# Tuning an antibody against Salibacter phosphoribosylpyrophosphate synthetase

The target, phosphoribosylpyrophosphate synthetase from Salibacter (possibly a single domain): MSNNQYNTLVEAIKELNNRGYKDELKIYDDLTVEDNNTRINSDDLQIDEHHRFEGMTNPADMSVLYAISKQNKKLGVVVDTYNPKEETAVSKLIQKLEEK

The starting antibody Fv: VH: QVQLVQSGAEVRKPGASVKVSCKASGDTPRLVTVSWVRQAPGQGLEWMGSILPRYGETAYAQKFQGRVTITADESTSTAYMELSSLRSEDTAIYYCARSNLLKLGFDSWGKGTLVTVSS VL: DIQMTQSPSTLSASIGDRVTITCRASEGIGDDLAWYQQKPGKAPKLLIYKASNLQSGAPSRFSGSGSGTDFTLTISSLQPDDFATYYCQQTNKEPYTFGGGTKLEIK

The site centers on a target helix bearing nonpolar Leu9, Val10 and Ile13, followed by polar Lys14, Glu15, Asn17 and Asn18. Nearby lie a loop containing Asp23 and Glu24 and a strand containing Val79 and Thr81. The antibody's heavy chain (HC) covers the nonpolar patch and the loop, while its light chain (LC) approaches Lys14.

Antibody residues are marked HC or LC, and unmarked residues belong to the target. Numbering is sequential along each chain. All structures and binding changes here are computed, not measured. Each trial makes one or more swaps in the template, the best design so far.

## Trial 1. HC Val34→Thr / LC Thr91→Leu / LC Tyr96→His

These three swaps leave predicted binding essentially unchanged, and the template stays. HC position 34 makes no lasting target contact with either side chain. In CDR-L3, LC Leu91 keeps a backbone hydrogen bond to Lys14, whereas LC His96 loses the tyrosine's hydrogen bond to it. That bond may contribute little, or the other swaps may offset its loss.

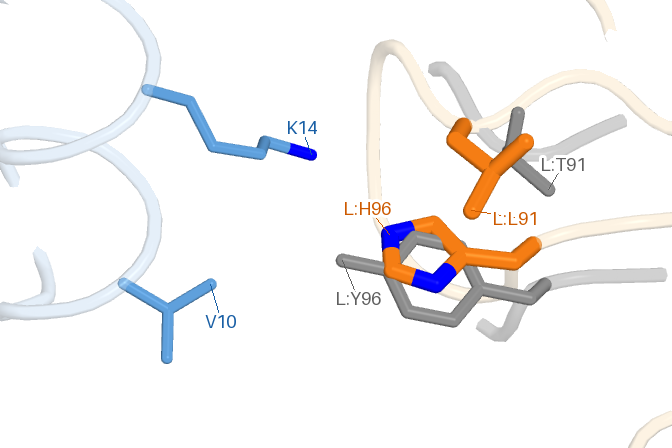
LC Tyr96→His and LC Thr91→Leu are shown near Val10 and Lys14, with old side chains gray, new ones orange and target residues blue. Dashes in these pictures mark polar contacts in a single prediction; the description keeps to bonds found in a majority of the models.

## Trial 2. HC Leu52→Lys

With HC Leu52→Lys, predicted binding is sharply reduced. The CDR-H2 leucine rests against Leu9 and Val10, and the lysine variant cannot be placed reliably on the target. A likely cause is the cost of burying a charge against nonpolar side chains.

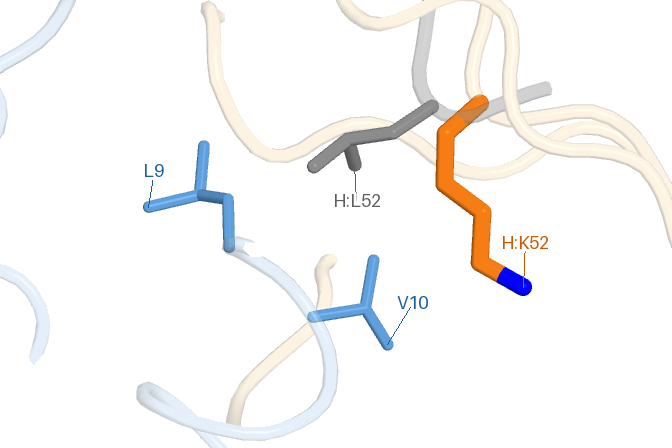
HC Leu52→Lys is shown beside Leu9 and Val10.

## Trial 3. HC Arg30→Tyr / HC Thr58→Ser / LC Lys93→Met

This combination scores below the template. In CDR-H1, HC Arg30 forms a salt bridge with Glu24 and a hydrogen bond to the Leu25 backbone. Tyrosine loses both, although it still lies against Glu24 and makes a backbone hydrogen bond to it. The other two positions have only marginal contacts, so the arginine is the likeliest loss, but its effect is not isolated.

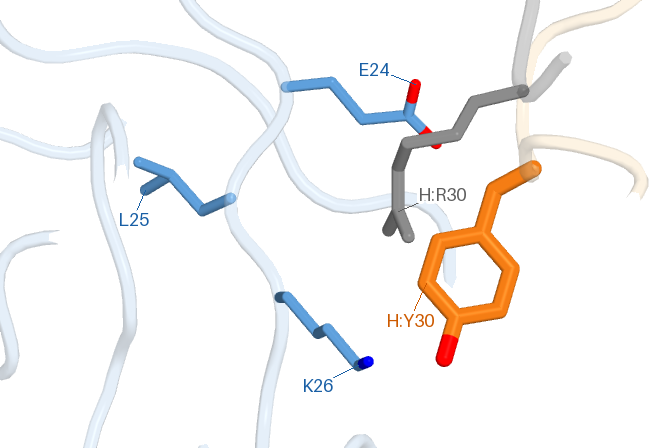
HC Arg30→Tyr is shown with Glu24, Leu25 and Lys26.

## Trial 4. HC Leu52→Asn

The HC Leu52→Asn variant is predicted to bind far more weakly, again without a reliable bound arrangement. Asparagine is neutral and close to leucine in size, so charge alone cannot explain this position's sensitivity. Leu9 and Val10 appear to need a nonpolar partner.

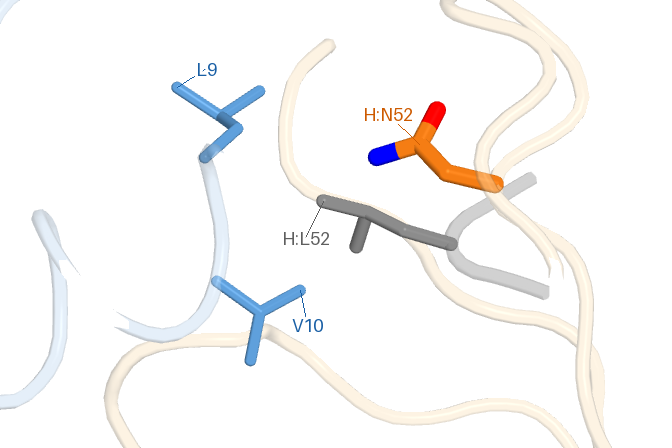
HC Leu52→Asn is shown beside Leu9 and Val10.

## Trial 5. LC Thr91→Asp

LC Thr91→Asp improves predicted binding, and the variant becomes the template. Both residues make a backbone hydrogen bond to Lys14, so the direct contacts do not explain the gain. Longer-range attraction between the carboxylate and the positive lysine is a plausible reason, consistent with the absence of a gain when trial 1 includes leucine here.

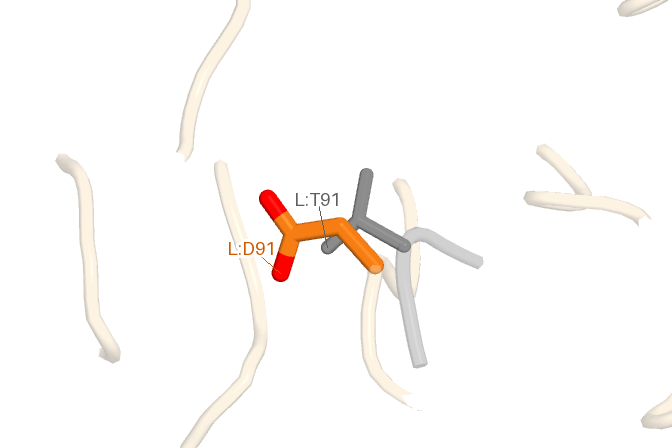
LC Thr91→Asp is shown with no target residue near enough to be drawn.

## Trial 6. HC Leu52→Ile / LC Asp91→Met / LC Tyr96→Phe

Together these swaps are predicted to destabilize the complex greatly. HC Ile52 still meets Leu9 and Val10. LC Met91 keeps the backbone bond to Lys14 but removes the negative charge, and LC Phe96 lacks the hydroxyl that bonds to that lysine. Lys14 also loses contact with HC Leu101, while gaining a salt bridge to LC Asp32. Poorer surroundings for the lysine may be responsible, as may isoleucine's different branching.

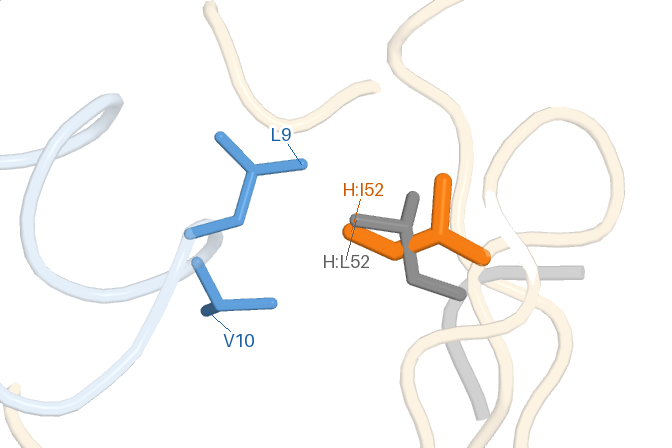
HC Leu52→Ile is shown with Leu9 and Val10.

## Trial 7. HC Leu104→Asp

HC Leu104→Asp scores about level with the template and is not kept. This CDR-H3 position trades packing against Lys14 for a salt bridge, and HC Arg30 regains a salt bridge to Glu24 that the current template lacks. However, Lys14 loses its hydrogen bonds with LC Asn92 and LC Tyr96, and HC Tyr55 leaves Thr81. The gains and losses seem to cancel.

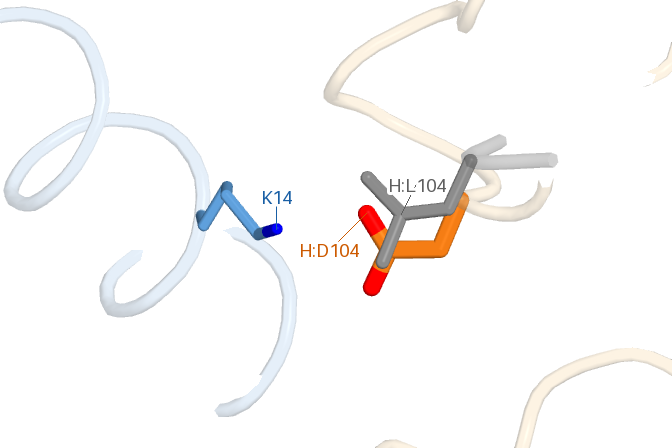
HC Leu104→Asp is shown next to Lys14.

## Trial 8. HC Leu102→Gly

Predicted binding is reduced by HC Leu102→Gly. The CDR-H3 leucine spans helix and loop, touching Asn17, Asp23 and Glu24, whereas glycine only grazes Asn17. Elsewhere, HC Tyr55 gains a hydrogen bond to Glu24 and LC Asn92 loses its bond to Lys14. Lost packing and a more flexible antibody loop could both contribute.

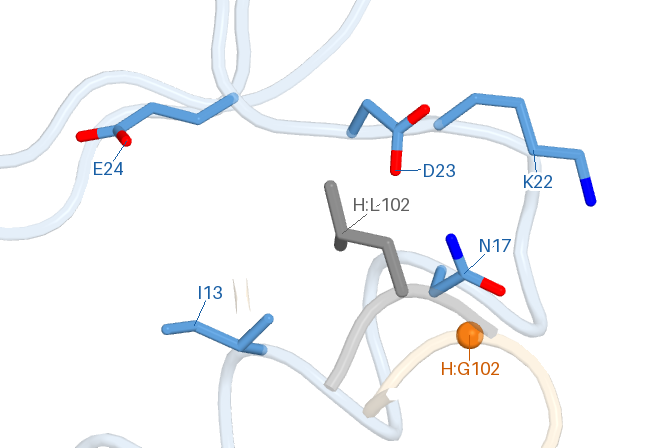
HC Leu102→Gly is shown among Ile13, Asn17, Lys22, Asp23 and Glu24.

## Trial 9. HC Arg30→Asn / HC Leu101→Met / LC Asn92→Gly

This variant is predicted to bind more weakly. HC Asn30 stays against Glu24 but carries no complementary charge. HC Met101 keeps the leucine's contacts with Val10 and Ile13 but not Lys14, and LC Gly92 gives up a backbone hydrogen bond to Lys14. Several small losses may add up, though their shares cannot be separated.

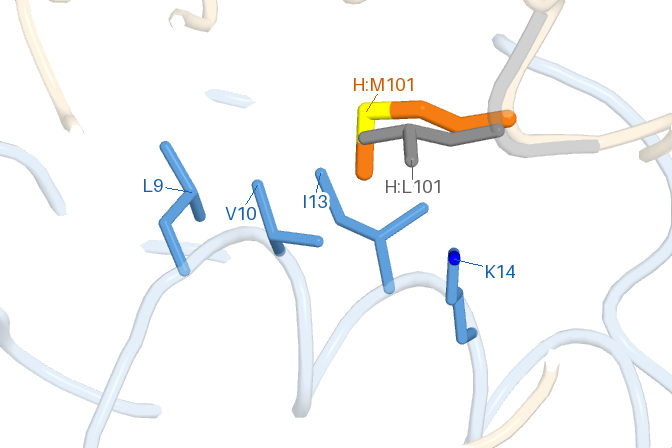
HC Leu101→Met is shown with Leu9, Val10, Ile13 and Lys14.

## Trial 10. HC Leu31→Asp / HC Tyr55→Met / LC Lys50→Thr

Predicted binding is about the same with these swaps, so none is adopted. The antibody nevertheless shifts on the target. HC Asp31 loses the leucine's packing against Ile13 and Glu24, and LC Thr50 loses the lysine's hydrogen bond to Asn18. Where HC Tyr55 meets Leu9, Val79 and Thr81, methionine instead reaches Phe53, Glu54 and Ser63, with a backbone-to-backbone hydrogen bond to Met56.

Unchanged residues move too: HC Arg54 gains Ser63 and Thr81, HC Leu101 exchanges Val10 and Lys14 for Leu9, and HC Leu102 leaves Asn17. The new contacts apparently compensate for the old.

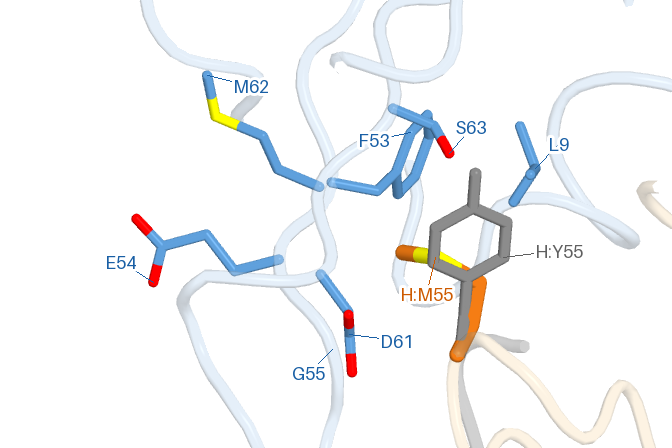
HC Tyr55→Met is shown near Leu9, Phe53, Glu54 and Ser63, with the old antibody superimposed on the new pose.

## Trial 11. HC Leu101→Tyr

HC Leu101→Tyr scores far below the template. The CDR-H3 leucine nestles among Val10, Ile13 and Lys14, and with tyrosine no dependable complex emerges. The rigid ring is probably too large for this spot on the helix, and its hydroxyl may be hard to bury.

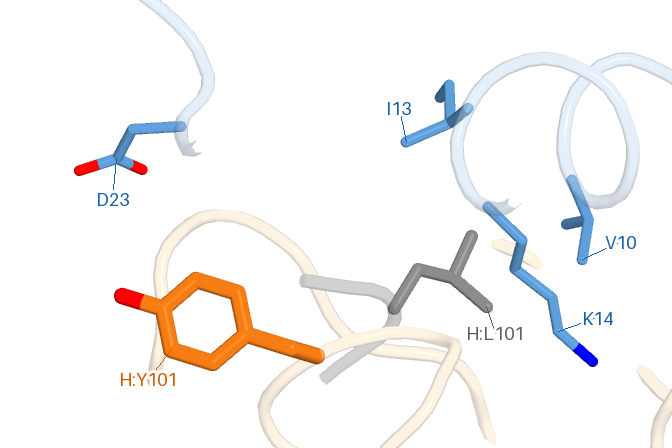
HC Leu101→Tyr is shown with Val10, Ile13, Lys14 and Asp23.

## Trial 12. LC Asp32→Tyr

LC Asp32→Tyr leaves predicted binding about unchanged, and the template stands. The CDR-L1 aspartate only brushes Asn18, and tyrosine only brushes Lys14 and Asn18. Extra bulk seems to offer little without a firm contact.

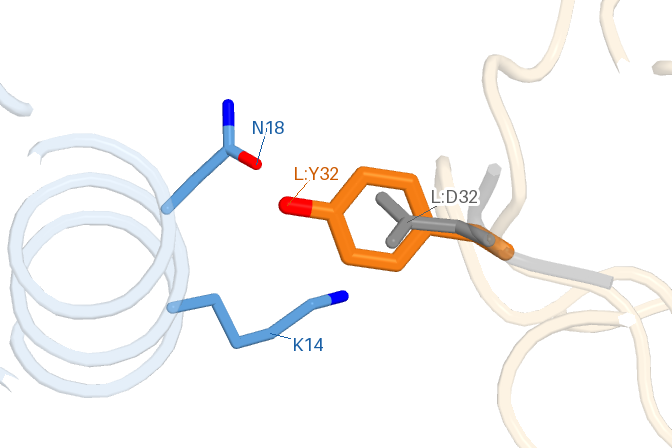
LC Asp32→Tyr is shown near Lys14 and Asn18.

## Trial 13. LC Asn92→Asp

The LC Asn92→Asp variant scores much like the template and is set aside. The backbone hydrogen bond to Lys14 persists, and HC Arg30 gains a salt bridge to Glu24. The new carboxylate, however, lies close to Glu15. Repulsion there may explain why the benefit of aspartate at LC position 91 does not extend to its neighbor.

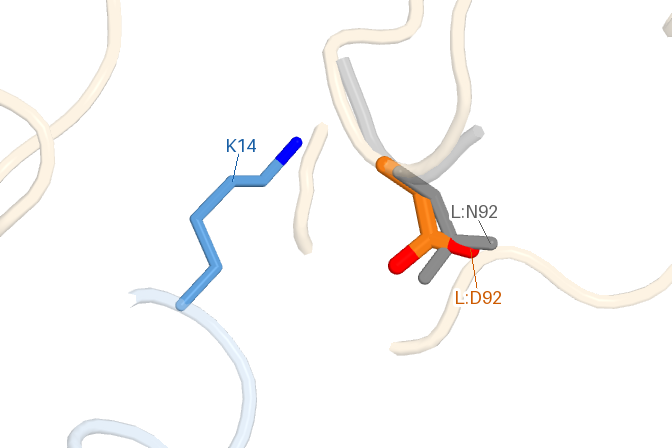
LC Asn92→Asp is shown beside Lys14.

## Trial 14. HC Leu31→Asp

On its own, HC Leu31→Asp greatly reduces predicted binding. The leucine lies against Ile13 and Glu24, while the variant finds no convincing placement. Aspartate would face a nonpolar side chain and a like charge, probably a poor match for both. Its tolerance in trial 10 presumably depends on the accompanying swaps and shifted pose.

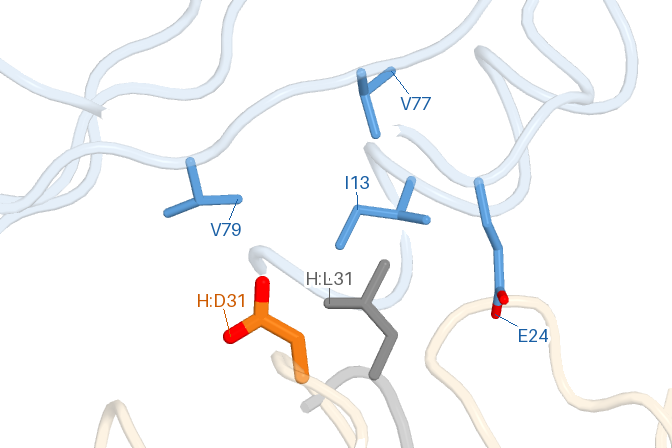
HC Leu31→Asp is shown with Ile13, Glu24, Val77 and Val79.

## Trial 15. HC Leu104→Gly / LC Gly30→Tyr / LC Glu94→Asp

These swaps are predicted to stabilize the complex, and all three enter the template. In CDR-L1, LC Gly30 has no lasting contact, but tyrosine lies against Glu15 and Asn18 and hydrogen-bonds to Glu15. HC Gly104 largely releases Lys14, and LC Asp94 loses the glutamate's faint contact with Val10.

Nearby, LC Asp32 gains a hydrogen bond to Asn18 and LC Lys50 one to Asn17, although LC Lys50 also approaches the like-charged Lys22. Contacts from HC Tyr55 to Thr81, and from HC Leu101 and LC Asn92 to Lys14, disappear. The tyrosine is an appealing explanation for the gain, but no trial tests it alone.

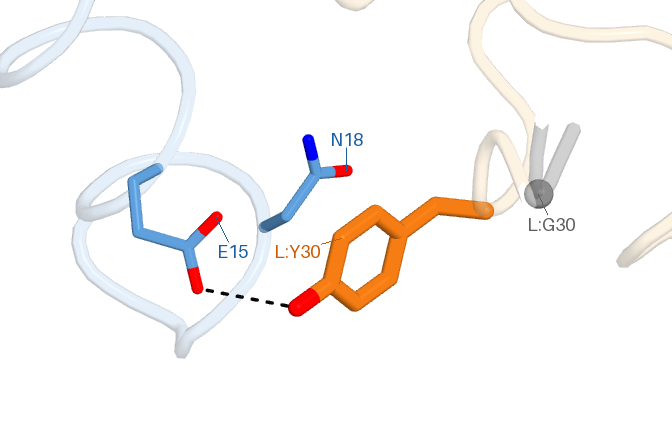
LC Gly30→Tyr is shown with Glu15 and Asn18.

## Trial 16. HC Phe106→Leu / LC Asp32→Asn / LC Tyr96→Glu

Predicted binding holds roughly steady with this set, which is not carried forward. HC position 106 has no persistent target contact, and LC Asn32 preserves the hydrogen bond to Asn18. LC Glu96, replacing a tyrosine that now only skims the target, forms a salt bridge with Lys14, as does LC Asp94.

LC Asn92 gains a bond to Asn18 and LC Lys50 moves clear of Kys22's charge, but hydrogen bonds from LC Tyr30 to Glu15 and LC Lys50 to Asn18 are lost. As in trial 7, new salt bridges seem to be offset elsewhere.

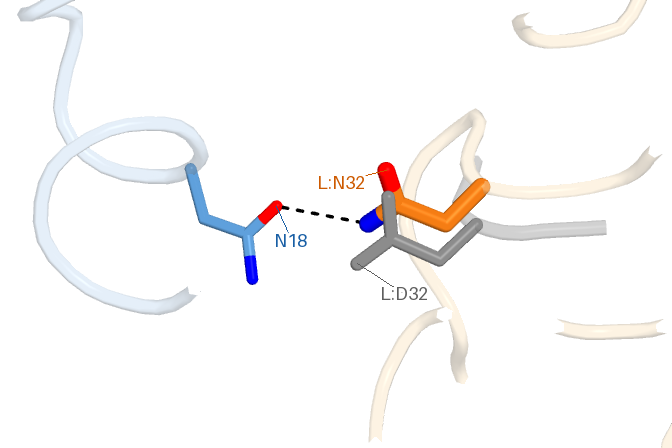
LC Asp32→Asn is shown beside Asn18.

## The resulting design

The best design is the template from trial 15: VH: QVQLVQSGAEVRKPGASVKVSCKASGDTPRLVTVSWVRQAPGQGLEWMGSILPRYGETAYAQKFQGRVTITADESTSTAYMELSSLRSEDTAIYYCARSNLLKGGFDSWGKGTLVTVSS VL: DIQMTQSPSTLSASIGDRVTITCRASEGIYDDLAWYQQKPGKAPKLLIYKASNLQSGAPSRFSGSGSGTDFTLTISSLQPDDFATYYCQQDNKDPYTFGGGTKLEIK

It carries HC Leu104→Gly / LC Gly30→Tyr / LC Thr91→Asp / LC Glu94→Asp and is predicted to bind far more tightly than the starting antibody. In its confidently modelled interface, LC Asp91 makes a salt bridge with Lys14 as well as the backbone hydrogen bond.

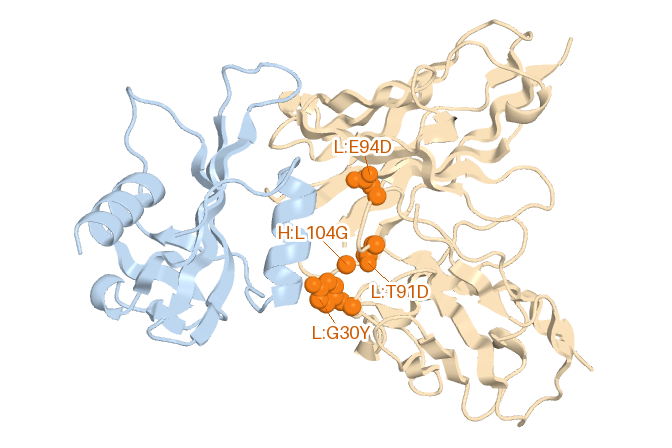
The final complex is shown with the target pale blue, the antibody pale orange and side chains that differ from the start as orange spheres.

## What this target wants from a binder

The predictions favor a nonpolar heavy-chain core, with HC Leu31, HC Leu52 and HC Leu101 covering Leu9, Val10 and Ile13, and HC Leu102 reaching from Asn17 to the acidic loop. HC Tyr55 adds packing against Leu9 and Val79. HC Glu57, never varied, hydrogen-bonds to the backbone of Leu9 and Val10.

On the polar side, they favor aspartate at LC position 91 near Lys14. They also favor tyrosine at LC position 30 against Glu15 and Asn18, at least alongside HC Gly104 and LC Asp94. Further acidic residues around Lys14 bring no clear predicted gain.

The predictions argue against polar or charged residues at HC position 52, a lone swap to aspartate at HC position 31, a bulky ring at HC position 101, and removal of the side chain at HC position 102.